# Editing a minibinder against an archaeal PIN domain

How can a binder cover a greasy patch while satisfying the charges around it? This site, on a PIN domain-containing protein from unclassified Candidatus Altiarchaeales, sets phenylalanine and leucine side chains among arginines, lysines and acids. Our 78-residue minibinder meets it mainly with its second and third helices.

Target sequence: MYCLDASVVVNAFMADEEGYEYSRKLLEKIRSKNIQIVVPQIILPEISAAIARKKDDENLAISLVKAFVKIPDIKLIHIDENLAMFAAEIAAKYRTRGADSLYIAVALTHKVTLITLDKEQKDRGNKILKVITPKEELSTDKLYKELVVKE

Starting binder: QEEEIKELIEENKELIEAIEELIKDDGGDDDELDDEFEFIADIFEFIVKSGDIDALEHFNKYLKKYYKKLKKKIKKNQ

In silico complex, binder last:
Amino acid sequence: MYCLDASVVVNAFMADEEGYEYSRKLLEKIRSKNIQIVVPQIILPEISAAIARKKDDENLAISLVKAFVKIPDIKLIHIDENLAMFAAEIAAKYRTRGADSLYIAVALTHKVTLITLDKEQKDRGNKILKVITPKEELSTDKLYKELVVKE
Amino acid sequence: QEEEIKELIEENKELIEAIEELIKDDGGDDDELDDEFEFIADIFEFIVKSGDIDALEHFNKYLKKYYKKLKKKIKKNQ
Repeated sequence: MYCLDASVVVNAFMADEEGYEYSRKLLEKIRSKNIQIVVPQIILPEISAAIARKKDDENLAISLVKAFVKIPDIKLIHIDENLAMFAAEIAAKYRTRGADSLYIAVALTHKVTLITLDKEQKDRGNKILKVITPKEELSTDKLYKELVVKE
Repeated sequence: QEEEIKELIEENKELIEAIEELIKDDGGDDDELDDEFEFIADIFEFIVKSGDIDALEHFNKYLKKYYKKLKKKIKKNQ
């Protein structure tokens, strides 16, 4: 079970961006192995805004968000007062940005690794929990699969 | 509603094929256009797996707009 930052989801569909293939392979792994992902609901406007700005198209952004919420193994975490206050404490103590703190709060509450491509989130978040990139996560799994297949 | 989804998937496939043909006719060695087409194919697969008719409808609008822009870009460069 993972917590994914919006940067990973957006990058998985940006073939002209560095690291795209790792983000895409991670999403494929999540689907094929039925791995649950837990994410705060703010991921929806974050994905929408990133796609709309990068591709200058509102319909593409909306289509992706509508498809994203239909992933069967996704758990969208409602931002209630308790989660918001927990994230606020994290932001105050560790100087994390507001949205970053919500992802960290969700990951801590569910005891899972946060996966991100955002350098600031990764650097500051690693003072609190395990925060890694898609490439780092896949390196362990890729080595295992490569050893088994080469047998 | 399942019949509507199937028809919309087929329409989107036809648009994607038309885009692919347009890219091939432009000489075929533009890495940026190949990357854009890979993006379109990946998004379509993701949207089809969602089974969501609204997602497919919005993607259809995007593909029509993209095809129109690409056709104008290729004509201007010729």

Nothing here was measured: every structure and effect on binding is a model's prediction. Each round edits the parent, the best design so far. Edited residues always belong to the binder.

## Round 1: Glu38Lys

Carrying Glu38Lys, the binder is predicted to bind about as strongly as the parent, which stays. On helix 2, Glu38 hydrogen-bonds to target Tyr20 and forms a salt bridge with Arg24. Lysine trades these for packing against target Ala15 and Tyr20, so the bridge seems dispensable.

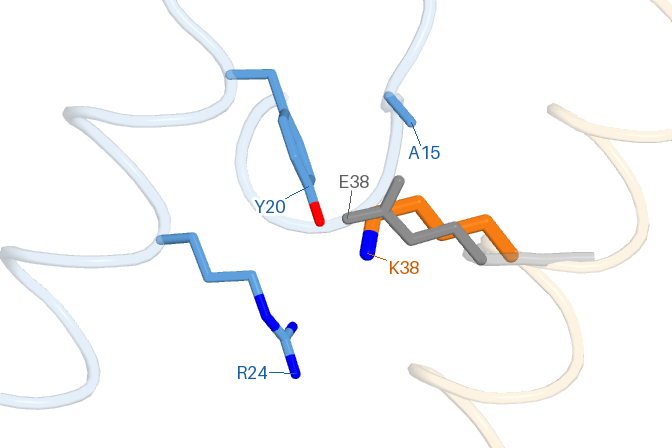
Glu38Lys beside target Ala15, Tyr20 and Arg24, with the old side chain gray, the new one orange and target residues blue. Each close-up shows one of several predicted models, with close polar atoms joined by dashes; the text counts only contacts that most of the models share.

## Round 2: Asp52Gln

With Asp52Gln, the binder underperforms the parent in predicted binding, and the edit is dropped. This loop residue still touches target Lys70, but the neutral amide cannot keep the salt bridge, a plausible cause. Binder Phe46 also loses contact with target Arg31.

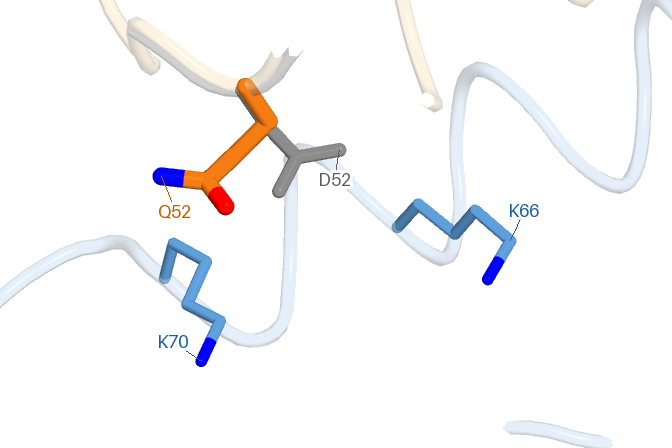
Asp52Gln with target Lys66 and Lys70.

## Round 3: Phe39Lys, Asp42Ile and Lys49Ile

Predicted affinity falls sharply with Phe39Lys, Asp42Ile and Lys49Ile, so the parent stays. In the parent, Phe39 rests on target Phe13, Lys55 and Leu60, Asp42 pairs with Arg24, and Lys49 lies against Arg31. The variant cannot be placed reliably. Adding positive charge and removing an acid near target Lys55 and Arg24 may hurt, but no edit is isolated.

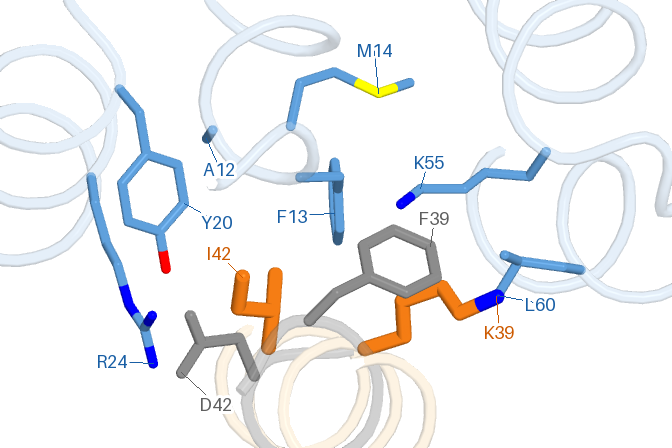
Phe39Lys and Asp42Ile near target Phe13, Arg24, Lys55 and Leu60.

## Round 4: Asp42Gln

Think of Asp42Gln as neutral for predicted binding; it is not kept. Glutamine loses the salt bridge to target Arg24 but still leans against that side chain, suggesting that position 42 needs no charge.

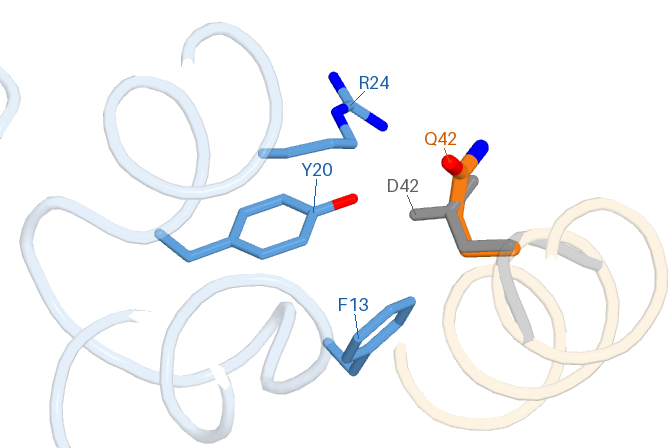
Asp42Gln with target Phe13, Tyr20 and Arg24.

## Round 5: Asp42Phe, Ile43Ala and His58Phe

Carrying Asp42Phe, Ile43Ala and His58Phe, the binder forms a stronger predicted interaction and becomes the new parent. Phe42 exchanges the salt bridge with target Arg24 for packing on Ala12, Phe13 and Arg24. Ala43 keeps target Phe13 but releases Leu64, which binder Ile47 picks up. On helix 3, Phe58 adds target Lys66 to histidine's contacts with Asn59, Ile62 and Ser63. Better burial of nonpolar surface is a likely reason, though we cannot divide the credit.

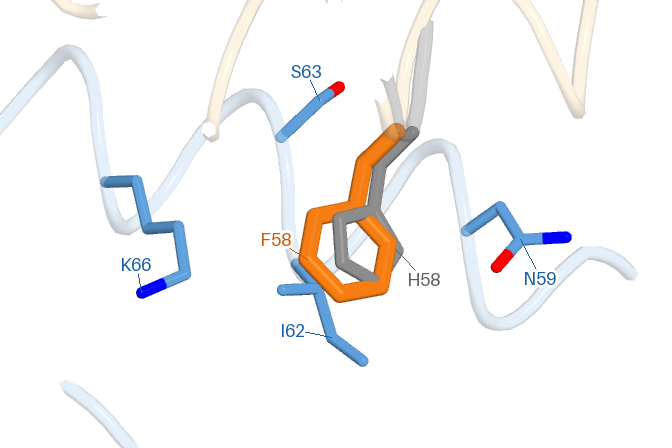
His58Phe with target Asn59, Ile62, Ser63 and Lys66.

## Round 6: Glu36Gly, Glu38Phe and Ala43Phe

With Glu36Gly, Glu38Phe and Ala43Phe, the binder falls far behind the parent in modelled binding, and the set is discarded. Gly36 loses the salt bridge to target Lys55, and the binder docks differently. Position 38, previously only grazing the target, now meets its Phe13, Arg24 and Glu28, while position 43 moves from Phe13 to Ala67, Phe68 and Ile71. The rings may not fit the original arrangement.

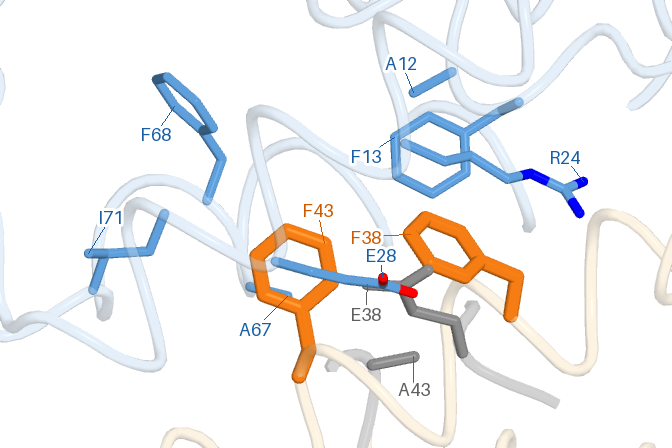
Glu38Phe and Ala43Phe near target Phe13, Arg24, Glu28, Ala67, Phe68 and Ile71, with the old binder laid onto the new pose.

## Round 7: Phe39Gln, Ala43Phe and Tyr62Ile

For Phe39Gln, Ala43Phe and Tyr62Ile, computed affinity drops steeply, and the parent stands. In the parent, positions 39 and 43 cover target Phe13, and Tyr62 lies on Asp57 and Leu60. No dependable arrangement emerges for the variant. Ala43Phe recurs from round 6, which makes crowding there a suspicion only.

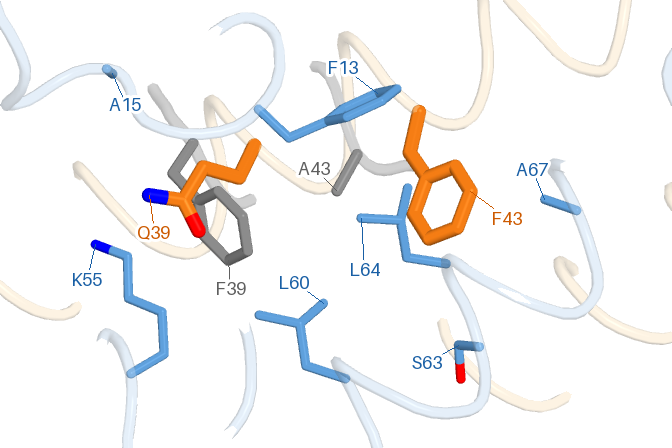
Phe39Gln and Ala43Phe near target Phe13, Lys55, Leu60 and Leu64.

## Round 8: Phe39Asp

Think of Phe39Asp as a predicted upgrade to binding, giving us a new parent. Aspartate gives up target Leu60 but packs against Phe13, Met14, Ala15 and Lys55. It forms salt bridges with target Arg24 and Lys55 and a hydrogen bond to the Ala15 backbone. Nearby, binder Glu38 regains its bridge to Arg24, while Glu36 loses its own to Lys55. The ring seems to have occupied a spot whose positive charges and backbone amide better suit a small acid.

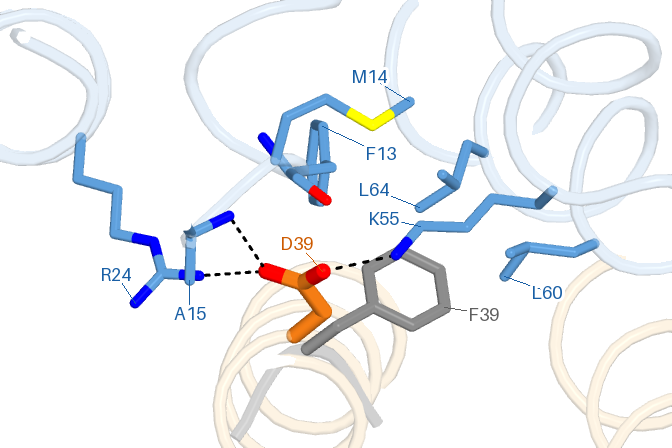
Phe39Asp with target Phe13, Met14, Ala15, Arg24 and Lys55.

## Round 9: Phe42Leu, Phe59Met and Tyr62Lys

Carrying Phe42Leu, Phe59Met and Tyr62Lys, the binder is expected to bind far more weakly, so none is kept. The parent's Phe42 covers target Ala12, Phe13, Arg24 and Glu28, while its Phe59 and Tyr62 share target Leu60. The variant finds no trustworthy placement, perhaps because so much aromatic packing disappears at once.

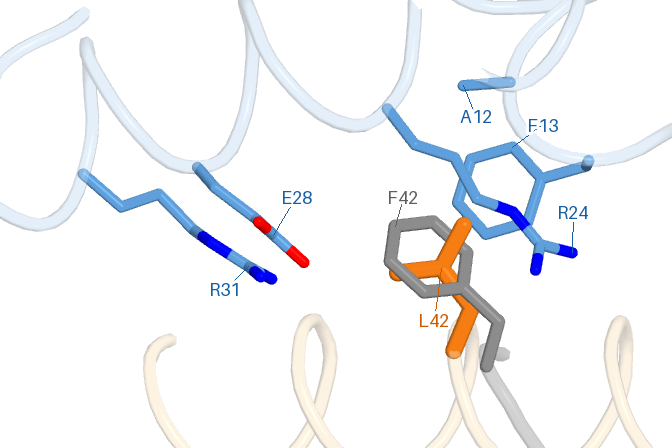
Phe42Leu with target Ala12, Phe13, Arg24 and Glu28.

## Round 10: Phe59Tyr

With Phe59Tyr, the binder badly underperforms the parent in predicted binding, and phenylalanine stays. Phe59 packs against target Leu60, whereas tyrosine holds no consistent contact, and binder Asp39 loses its packing on target Lys55. The added hydroxyl probably cannot be accommodated in this greasy spot.

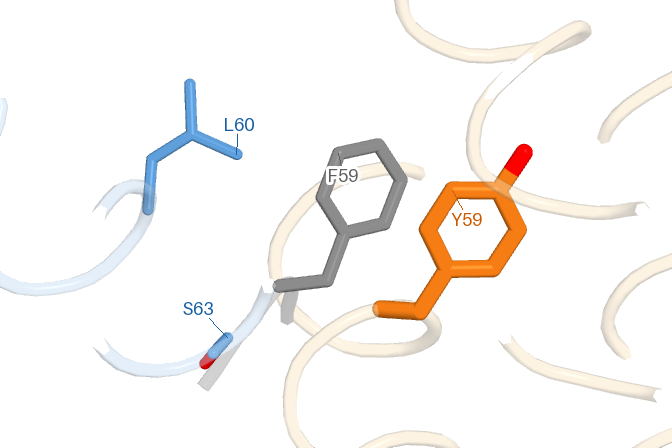
Phe59Tyr with target Leu60 and Ser63.

## Round 11: Asp39Gly, Glu45Asp and Lys61Arg

Predicted affinity goes down with Asp39Gly, Glu45Asp and Lys61Arg, leaving the parent in place. Glycine loses the salt bridges and hydrogen bond of Asp39, although binder Glu36 recovers its bridge to target Lys55. Asp45 withdraws from the like-charged target Glu28, and Arg61 touches target Asn59 as lysine did. Given round 8, losing Asp39 is the likeliest cause.

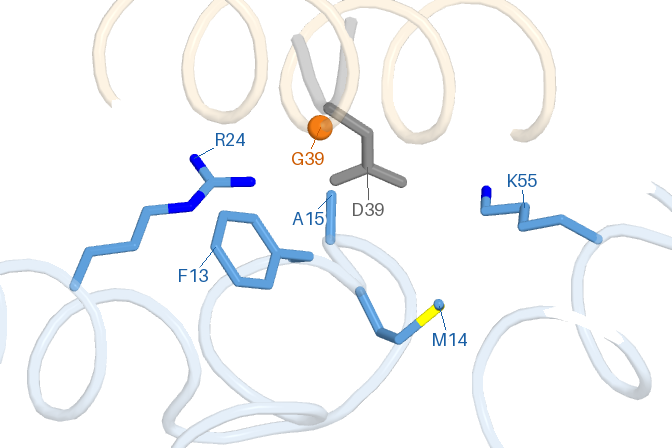
Asp39Gly with target Phe13, Ala15, Arg24 and Lys55.

## Round 12: Lys49Gln

Think of Lys49Gln as making no real difference to modelled binding; the parent stays. Glutamine keeps lysine's packing on target Arg31 and adds a hydrogen bond, but binder Phe46 loses its packing there. The two effects may cancel.

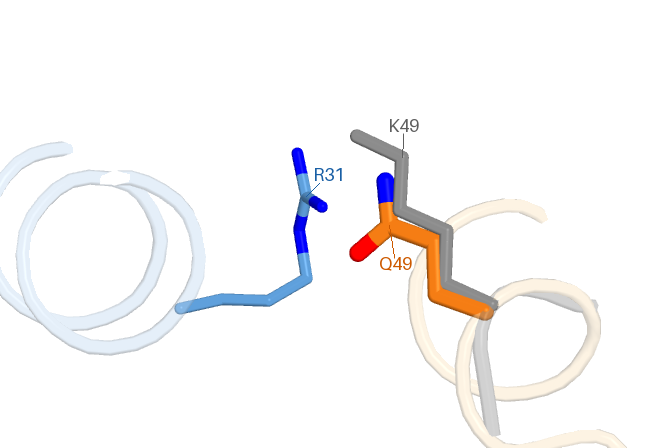
Lys49Gln with target Arg31.

## Round 13: Glu38Ser, Lys49Phe and Phe58His

Carrying Glu38Ser, Lys49Phe and Phe58His, the binder roughly matches the parent's predicted strength and does not replace it. Ser38 hydrogen-bonds to target Arg24 in place of the salt bridge, Phe49 adds target Pro72 to Arg31, and His58 lets go of target Lys66. Unless the edits offset one another, Phe58 may have contributed little in round 5.

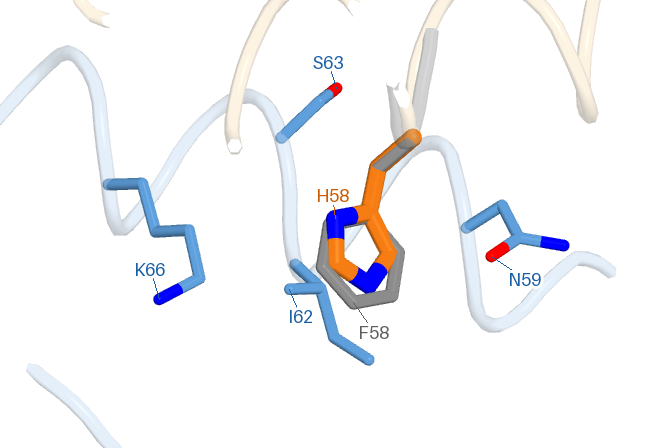
Phe58His with target Asn59, Ile62, Ser63 and Lys66.

## Round 14: Asp54Glu

With Asp54Glu, the binder performs like the parent in the prediction, and the edit is left behind. On helix 3, the longer acid turns simple contact with target Lys66 into a salt bridge. Competition from water may explain why this earns nothing.

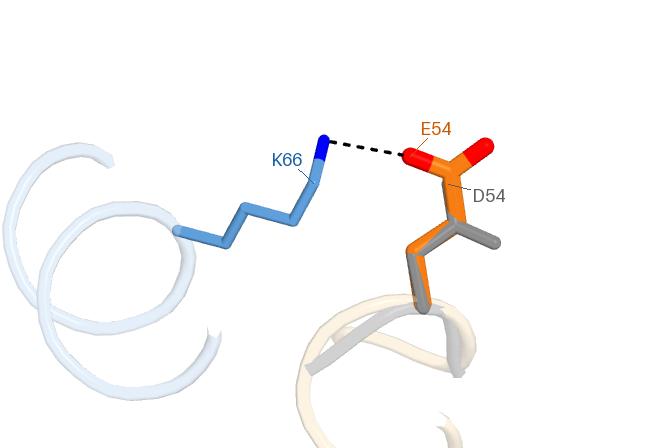
Asp54Glu with target Lys66.

## Round 15: Glu38Tyr

Computed affinity falls steeply with Glu38Tyr, so glutamate stays. Tyrosine loses target Ala15 and Tyr20 and only brushes Arg24, while binder Phe42 and Phe46 newly touch target Leu27. Since round 1 tolerated losing the acid, the ring's bulk is the more likely problem.

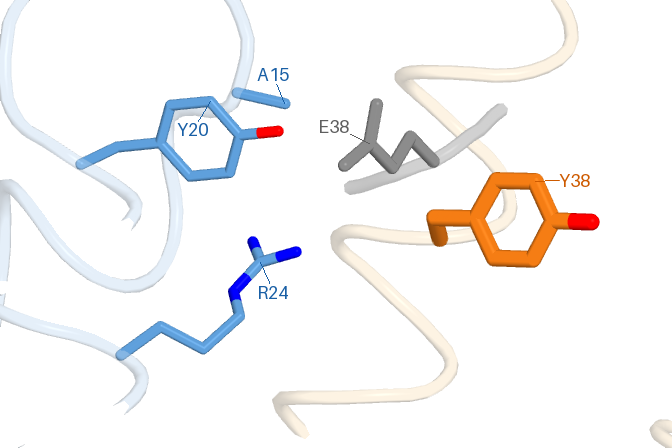
Glu38Tyr with target Ala15, Tyr20 and Arg24.

## Round 16: Glu38Lys

Think of Glu38Lys as neutral for predicted binding in this parent too; it is not adopted. Lysine keeps only the contact with target Ala15, giving up Tyr20 and Arg24. Even beside Asp39, charge at position 38 seems to matter little.

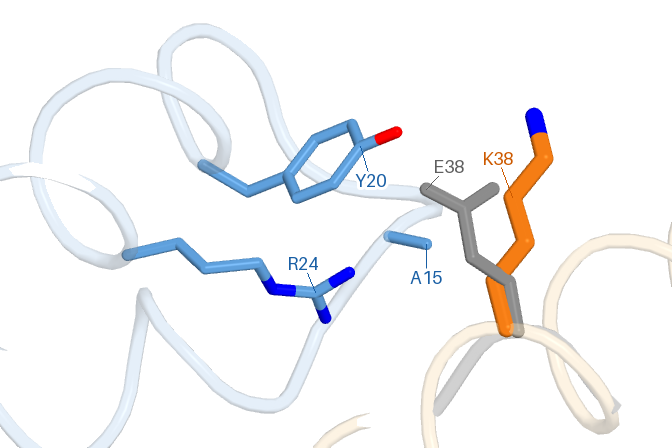
Glu38Lys with target Ala15, Tyr20 and Arg24.

## The resulting design

The best design overall comes from round 8 and carries Phe39Asp, Asp42Phe, Ile43Ala and His58Phe. It is predicted to bind far better than the start, with a confidently modelled interface.

Final binder: QEEEIKELIEENKELIEAIEELIKDDGGDDDELDDEFEDIAFAFEFIVKSGDIDALEFFNKYLKKYYKKLKKKIKKNQ

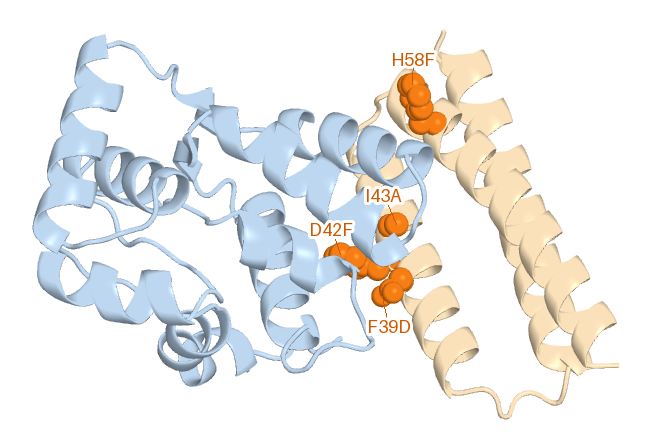
The final complex, with the target pale blue, the binder pale orange and side chains that differ from the start as orange spheres.

## What this target wants

The predictions favor a small acid at binder position 39, where it reaches target Arg24, Lys55 and the Ala15 backbone. Beside it they favor Phe42 and a small Ala43 over target Phe13, though these were only introduced together. Binder Phe46, never edited, extends that cover to target Ala67 and Phe68. On helix 3, the predictions favor plain phenylalanine at 59 against target Leu60, with Tyr62 alongside, although Tyr62 was never varied alone.

Around this core, an acid at binder position 52 near target Lys70 looks worth keeping, even though its salt bridge is absent from the final model. Positions 49, 54 and 58 appear more forgiving, and 38 accepts charged or small polar side chains. The predictions argue against an aromatic ring at 38, tyrosine at 59 and, less certainly, phenylalanine at 43 or the loss of the acid at 39.